Minibinder design against a LynD/TruD winged helix-turn-helix-like domain-containing protein from Microcystis

Target sequence: MFNQLDWNPAYSIETLEPNTVFFLSERESICFQEPLYYRLVRLIDGQRNLDEIIDILQLEFLQNQEINPNNPNSFAVIINYSLAIQKAIFQLYKQGFLLEKKELLPSNLAILCHHLQVSQSQAFERLS

Starting binder sequence: MRRRRRSSDDSAEAYVEALQLILAYFGRPGGDPGQISIRFNNADDLLDFLQILEELLELLEDSDGEPIERLKRVLRVLIRLLRRRWERFRRQ

Folding the sequences together gives this model.
Amino acid sequence: MFNQLDWNPAYSIETLEPNTVFFLSERESICFQEPLYYRLVRLIDGQRNLDEIIDILQLEFLQNQEINPNNPNSFAVIINYSLAIQKAIFQLYKQGFLLEKKELLPSNLAILCHHLQVSQSQAFERLS
Amino acid sequence: MRRRRRSSDDSAEAYVEALQLILAYFGRPGGDPGQISIRFNNADDLLDFLQILEELLELLEDSDGEPIERLKRVLRVLIRLLRRRWERFRRQ
Repeated sequence: MFNQLDWNPAYSIETLEPNTVFFLSERESICFQEPLYYRLVRLIDGQRNLDEIIDILQLEFLQNQEINPNNPNSFAVIINYSLAIQKAIFQLYKQGFLLEKKELLPSNLAILCHHLQVSQSQAFERLS
Repeated sequence: MRRRRRSSDDSAEAYVEALQLILAYFGRPGGDPGQISIRFNNADDLLDFLQILEELLELLEDSDGEPIERLKRVLRVLIRLLRRRWERFRRQ
């Protein structure tokens, strides 16, 4: 679905160990305590699609849990983790922290659109 | 009673927890577990938050260690961003 994922340049991203992630912007600042978001901030670099992100995280998961990928029962564990990764990515996208890389959203325009979303909502209410 | 004379621990964990309590006071829970959203309705609330962050950074100035240095870095970034936002409020 997503061809290339990158962070919204309107946010400055900061982390604190073990699982704290900050999305800091001129408009708002948001803090998460979420281990999967912490890993995703370090992994998503604008060069990877969704499948590549999932493959990397699944490989790390299998190594850490010492799961035998040849065991049929392991497929359910792998699939459930894959679904958790996709859910995390969709939540970050839905909240506007994570974007598809599009030619119409360079860094300056993404920052401007972030500010205008507030203004456009207010203008829409007045014109209605 | 402790090697630092205080009844409370001065560890990096205590200061990170203090920051999280400050964020919870000024923020509101989001849809995700553990999400805190920080919003300011006016310049005065933003200035109050800034002053608290600056005081926390001041308390940490003489503390060392990797977790403390990361916390100081986050505080410095937050303070810089929020000062710019506060100055925009003032100009309007």

All structures and binding effects described here were computed, and would need to be confirmed by experiment.

The first mutant carried L23K in helix 1. By the model's reckoning, it was a weaker binder than the incumbent, the starting design, and it was dropped. L23 had only grazed the target's F22 and C31, and the mutant could not be placed on the target with confidence. A charged lysine probably suited these nonpolar neighbours poorly.

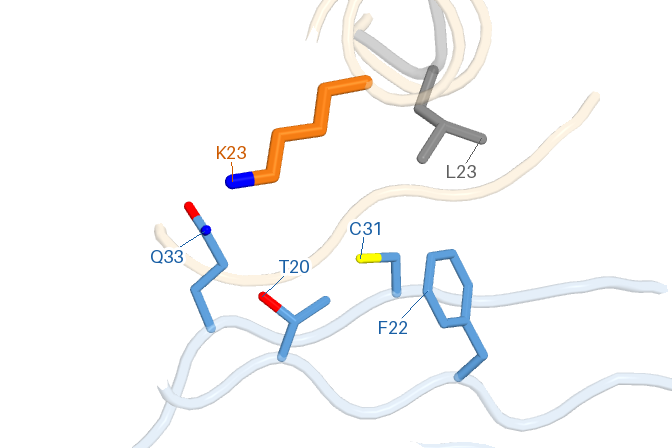
Close-up of L23K near the target's T20, F22, C31 and Q33, with the old side chain gray, the new one orange and target residues blue. These views use one predicted model apiece and draw its polar contacts as dashes; the text goes by what most predictions agree on, which may be fewer bonds.

R84H and R88Y, made together in helix 3, weakened predicted affinity and were dropped. Both arginines had formed salt bridges with the target's E26, and R84 had also packed against it. The mutant had no reliable pose. Losing the positive charge facing E26 was a plausible cause, though the two edits could not be separated.

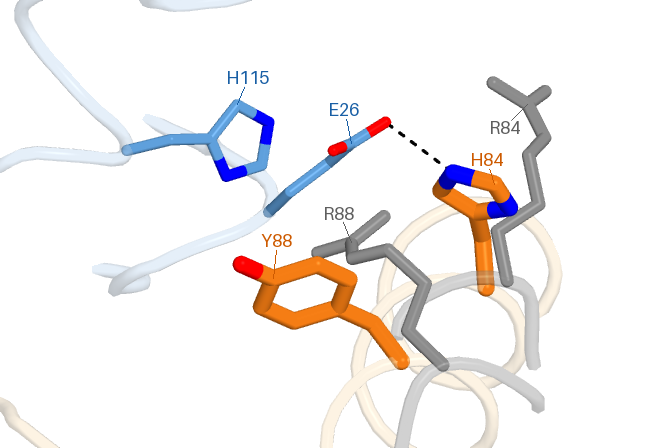
Close-up of R84H and R88Y with the target's E26 and H115.

Introducing R73H into helix 3 increased computed affinity, and this mutant became the incumbent. R73 had made no lasting contact with the target, whereas the histidine hydrogen bonded to the target's E14. The shorter, less flexible side chain may have held a donor in place more easily. The binder's R70 also gained a salt bridge to E14, its Q20 a hydrogen bond to T20, and its I38 packing against F22.

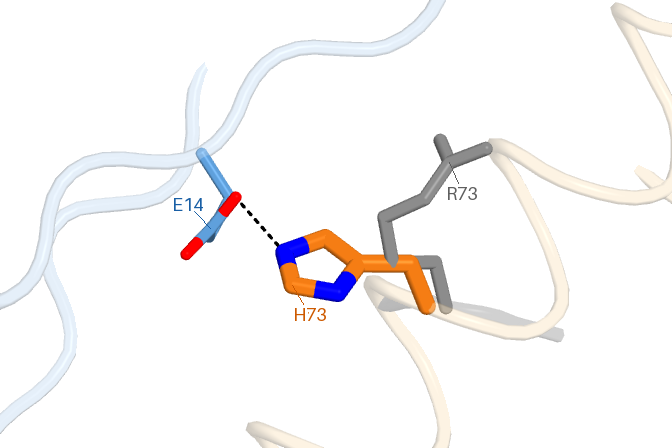
Close-up of R73H with the target's E14.

The mutant with R6Y and L78M was predicted to be a stronger binder than the incumbent, and both edits were carried forward. Loop position 6 had no stable target contact before or after. In helix 3, L78 had only brushed the target's L24, while the longer methionine packed against it. That suggested a better-filled hydrophobic contact, although neither edit was tested alone. The binder's R39 also picked up the target's E28, while I38 lost F22.

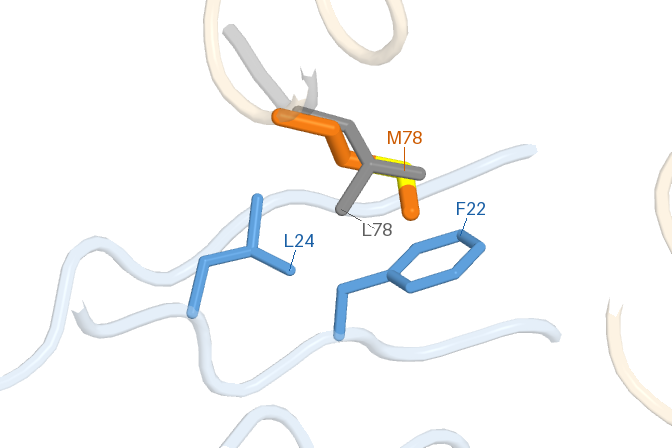
Close-up of L78M with the target's F22 and L24.

With H73K and L81E in helix 3, the model reckoned the binder far weaker, and the incumbent stayed. H73 had packed against and hydrogen bonded to the target's E14, and L81 had rested on its L24, S25 and E26. No credible pose remained. The pair disturbed both ends of the helix's contact surface, and the glutamate probably fitted badly between a leucine and another acid.

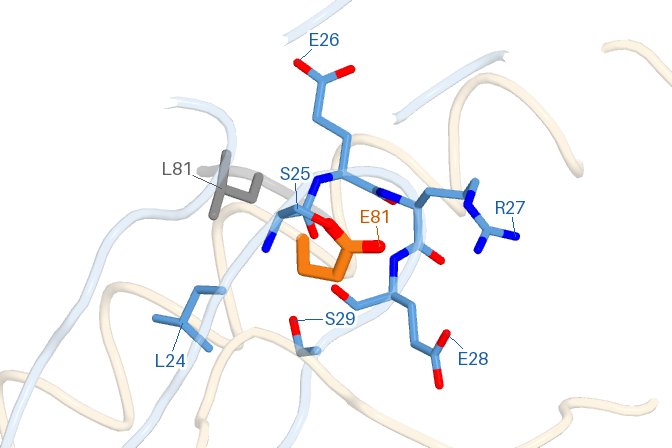
Close-up of L81E, overlaid on the incumbent's pose, with the target's L24, S25, E26 and E28.

R70L, in helix 3, left predicted affinity about as it was and was not kept. The arginine had made a salt bridge with the target's E14 and a hydrogen bond to its T15 backbone, whereas leucine merely skimmed L16. The pose shifted. The binder's Y15 and I22 gained contacts with the target's E17 and F22, while its Q20, D32 and I38 lost contacts with Q33, Y37 and S29. These gains and losses may have cancelled out.

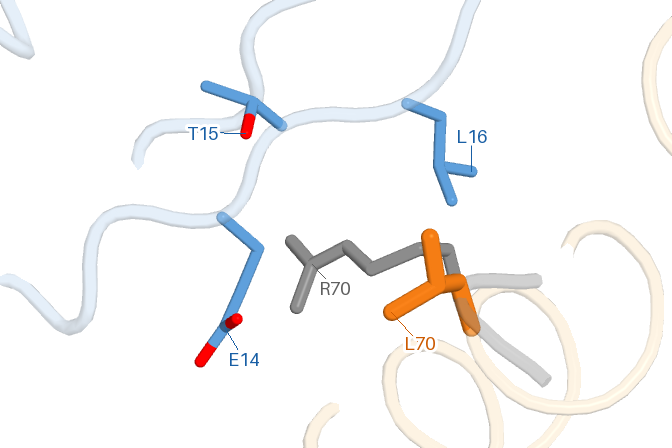
Close-up of R70L with the target's E14, T15 and L16.

Introducing I38M into strand 1 raised modelled affinity, giving a new incumbent. Both residues packed against the target's S29 and shared a backbone hydrogen bond with it, so the local contacts did not explain the gain. Elsewhere, the binder's I22 and F26 came onto the target's F22, and Y15 hydrogen bonded to the E17 backbone. Its Q20, L23 and D32 lost contacts with Q33, C31 and Y37, respectively. The unbranched methionine may have let the binder settle differently around F22.

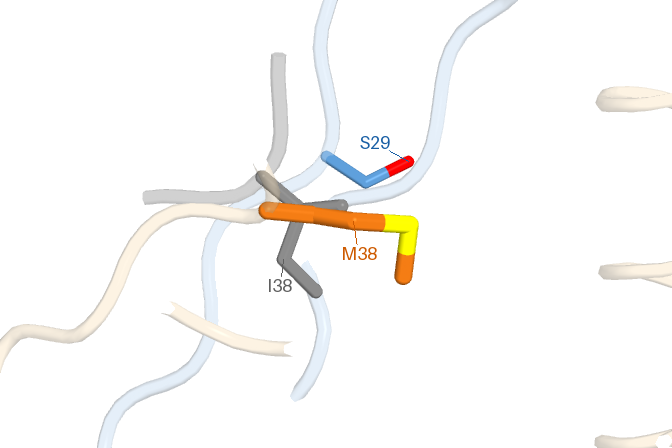
Close-up of I38M with the target's S29.

The S7T mutant was essentially no different from the incumbent in predicted binding, and was set aside. Neither serine nor threonine made a persistent target contact from this loop near the binder's N-terminus, so the extra methyl group apparently had nothing to act on.

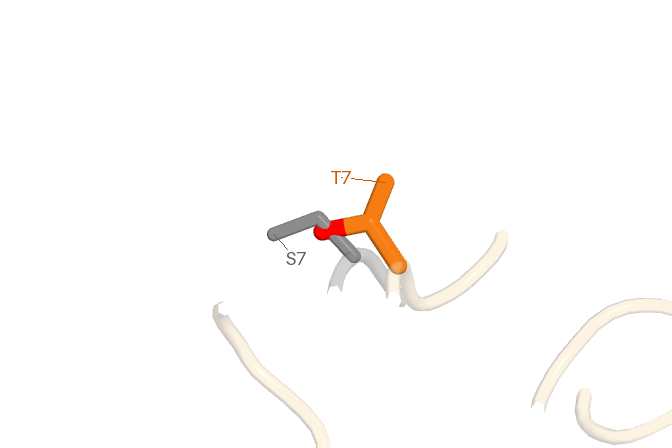
Close-up of S7T, with no target residue near enough to be drawn.

By the model's estimate, the L23M mutant bound about as well as the incumbent, which was retained. In helix 1, leucine had packed against the target's F22 and Q33, and methionine reached C31 as well. Meanwhile, the binder's R70 lost its hydrogen bond to the target's T15 backbone. Unlike lysine, methionine kept this position nonpolar, which probably explained why it was tolerated.

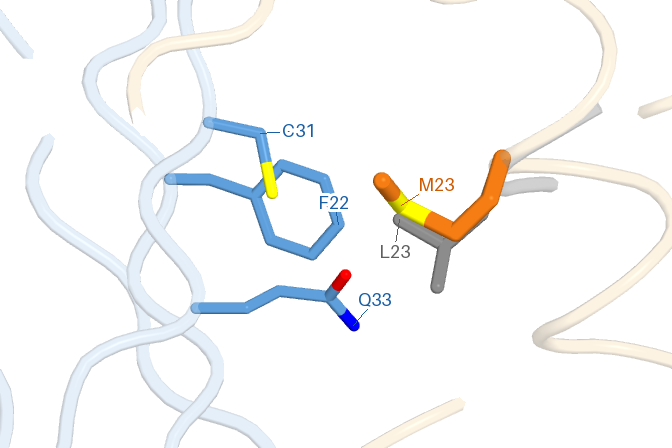
Close-up of L23M with the target's F22, C31 and Q33.

F26W and R88D together left computed affinity roughly unchanged, and neither was adopted. The binder's loop residue F26 had covered the target's F22, S29, I30 and C31, and tryptophan extended this to L24. Aspartate gave up R88's salt bridge to E26 and its packing on H115. The binder's I36 gained Q33, but I22 lost F22, and M38 lost its backbone bond to S29. The larger ring may have displaced its neighbours while adding contact of its own.

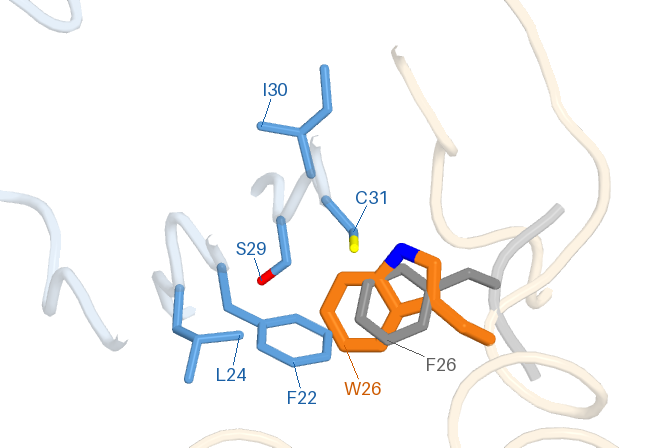
Close-up of F26W with the target's F22, L24, S29, I30 and C31.

Introducing I22V and R88H made little difference to expected affinity, so the incumbent stood. In helix 1, the smaller valine still packed against the target's F22, as isoleucine had. Histidine at 88 kept the contact with the target's H115 but not the salt bridge to E26, again suggesting that this salt bridge was dispensable.

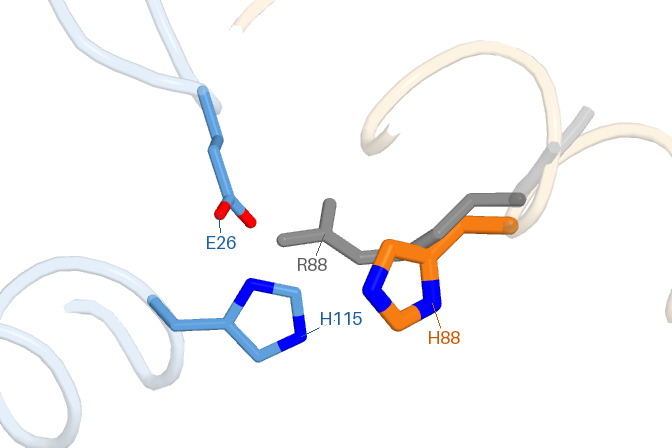
Close-up of R88H with the target's E26 and H115.

The S37A mutant was a far weaker binder than the incumbent in the prediction, and was discarded. S37, in strand 1, had made only glancing contact with the target's S29 and I30, yet the alanine mutant had no dependable pose. Those contacts did not account for so large a loss.

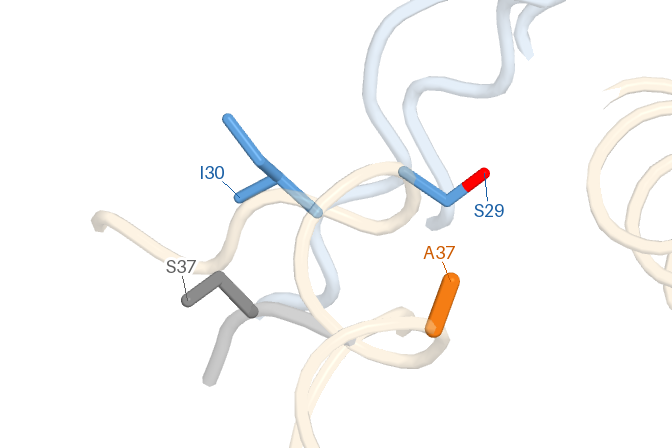
Close-up of S37A, overlaid on the incumbent's pose, with the target's S29 and I30.

For L81R, the model reckoned binding much weaker, and the edit was rejected. The leucine in helix 3 had packed against the target's L24 and S25, and with arginine no trustworthy complex emerged. Although acidic target residues lay nearby, a long, charged side chain apparently could not replace that hydrophobic contact.

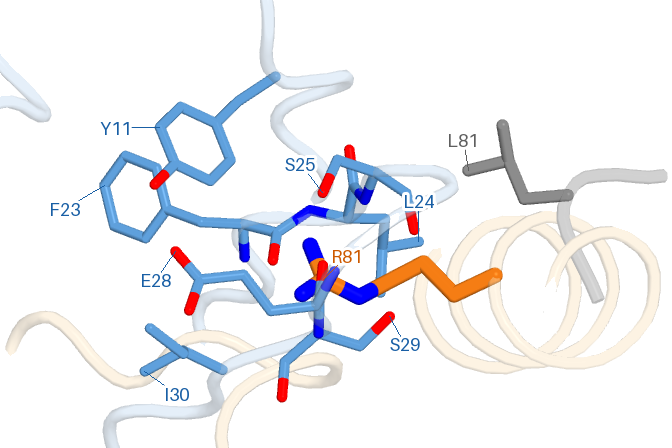
Close-up of L81R, overlaid on the incumbent's pose, with the target's F23, L24, S25 and E28.

F26M and R85W together sharply weakened predicted affinity and were dropped. The binder's F26 had lain across the target's F22, S29, I30 and C31, while R85 in helix 3 had hydrogen bonded to the backbone of S25 and E26. The mutant's pose was uncertain. Losing the broad aromatic ring, swapping the arginine for a bulky indole, or both could have been responsible.

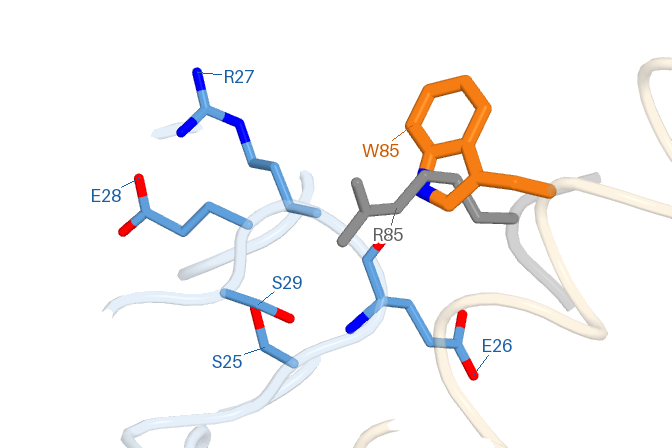
Close-up of R85W, overlaid on the incumbent's pose, with the target's S25, E26 and R27.

Introducing L81E by itself greatly decreased modelled affinity, and the incumbent was kept. In place of leucine's packing on the target's L24 and S25, there was again no convincing pose. This edit could therefore have been enough to cause the earlier loss alongside H73K. Since either charge was damaging at 81, the likely need was for a nonpolar side chain.

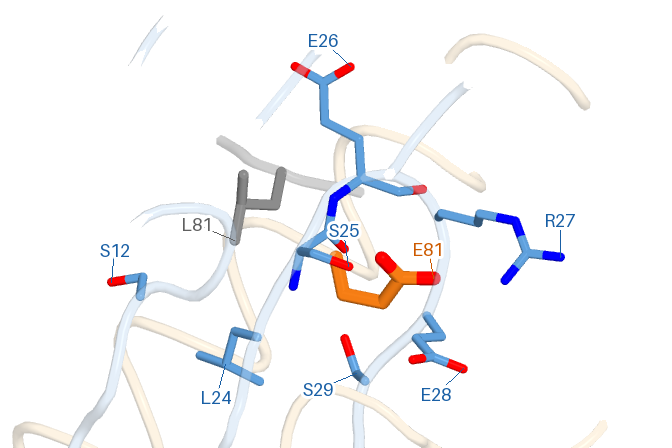
Close-up of L81E, overlaid on the incumbent's pose, with the target's L24, S25, E26 and E28.

The S37M mutant was predicted to bind far more weakly than the incumbent, and was discarded. Serine's light contact with the target's S29 and I30 gave way to a complex that could not be modelled reliably. Both a smaller and a larger nonpolar residue had now done badly, so size alone was an unlikely cause. The hydroxyl may have helped to organise strand 1, but the target contacts did not show why it mattered.

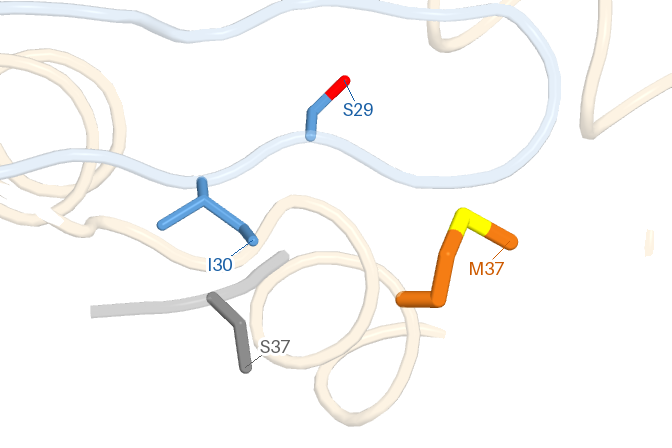
Close-up of S37M, overlaid on the incumbent's pose, with the target's S29 and I30.

Combining L23M with I36Y gave, by the model's reckoning, a stronger binder, which became the incumbent. As before, M23 added the target's C31 to its contacts with F22 and Q33, and the binder's R70 lost its bond to the T15 backbone. In strand 1, Y36 kept isoleucine's backbone hydrogen bond with C31 and also packed against Q33. Because L23M alone had been neutral on the same incumbent, the gain probably came from the tyrosine ring, by itself or in concert with M23.

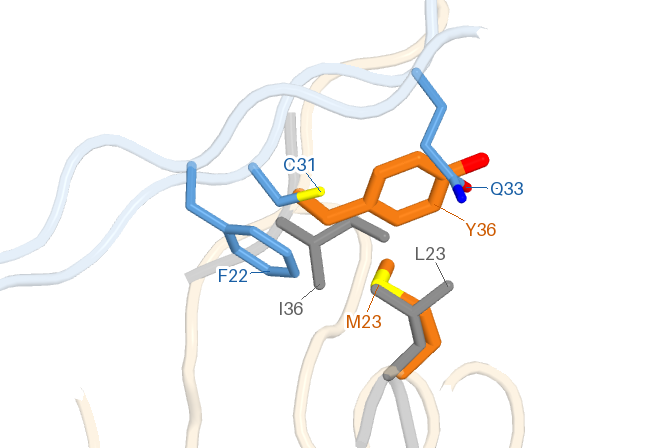
Close-up of L23M and I36Y with the target's F22, C31 and Q33.

L19R with M78I greatly reduced computed affinity, and neither edit was kept. In helix 1, L19 had only skirted the target's L16, E17 and T20, whereas arginine hydrogen bonded to T20 and the E17 backbone. I78 held the target's L24 but lost methionine's contact with F22. The binder's M23, R70 and H73 gained contacts, but Y15 lost its bond to E17, G34 its backbone bond to Q33, and Q35 its packing on F32. The new polar contacts apparently could not offset poorer packing and strand pairing, though neither edit was isolated.

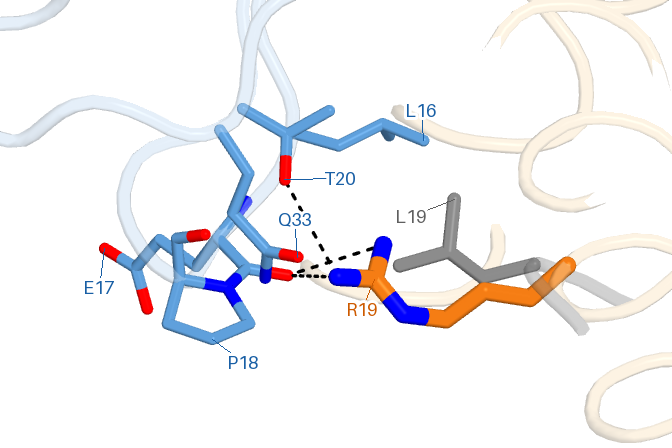
Close-up of L19R with the target's L16, E17, P18 and T20.

Introducing R88N left predicted affinity about the same, and the incumbent remained. The arginine had made a salt bridge with the target's E26 and a hydrogen bond to its backbone, while asparagine made no sustained contact. The binder's R84 may have been a sufficient partner for E26. That cast suspicion on R84H in the earlier pair, although R88Y was never tested alone.

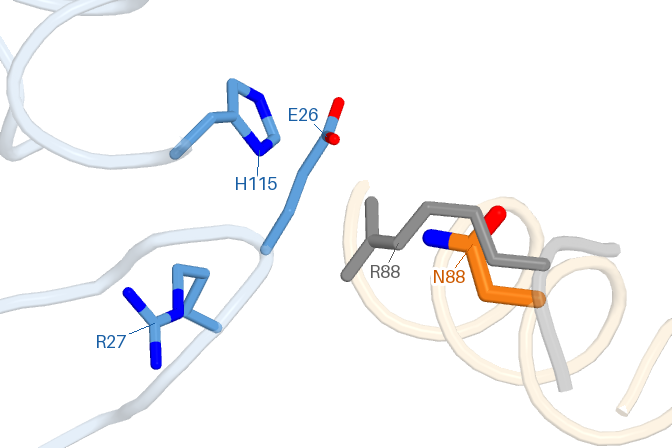
Close-up of R88N with the target's E26, R27 and H115.

The best design overall carried R6Y, L23M, I36Y, I38M, R73H and L78M. It had a confidently modelled interface and was predicted to bind far better than the starting design.

Final binder sequence: MRRRRYSSDDSAEAYVEALQLIMAYFGRPGGDPGQYSMRFNNADDLLDFLQILEELLELLEDSDGEPIERLKHVLRVMIRLLRRRWERFRRQ

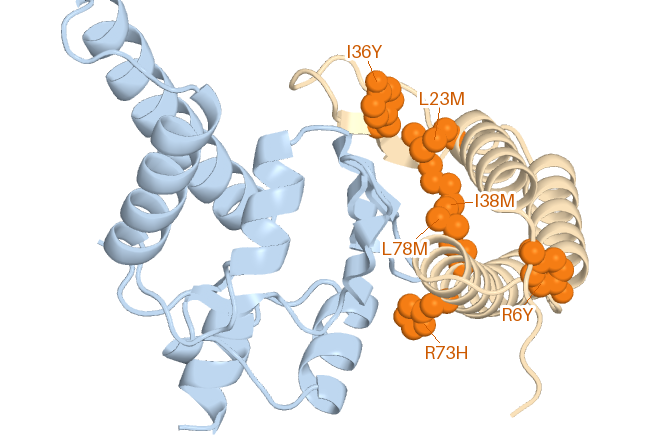
The whole final complex, with the target pale blue, the binder pale orange and side chains that differ from the start as orange spheres.

The predictions favored a binder that covered the target's L16, F22 and L24 with hydrophobic side chains. Helix 3 supplied L71, V74, V77, M78 and L81, while I22, M23 and an aromatic residue at 26 closed around F22. They also favored backbone pairing of the binder's G34, Y36 and M38 with the target's Q33, C31 and S29, with tyrosine at 36, serine at 37 and methionine at 38.

Around this core, the preferred design met the target's acids with polar side chains: H73 at E14, Y15 and R70 at E17, and R84 at E26. Binder positions 7, 70 and 88 tolerated the single edits tried. The predictions argued against either charge at 81, lysine at 23, and replacing S37. The pairs R84H with R88Y, F26M with R85W, and L19R with M78I were also disfavored, without clear blame for either member.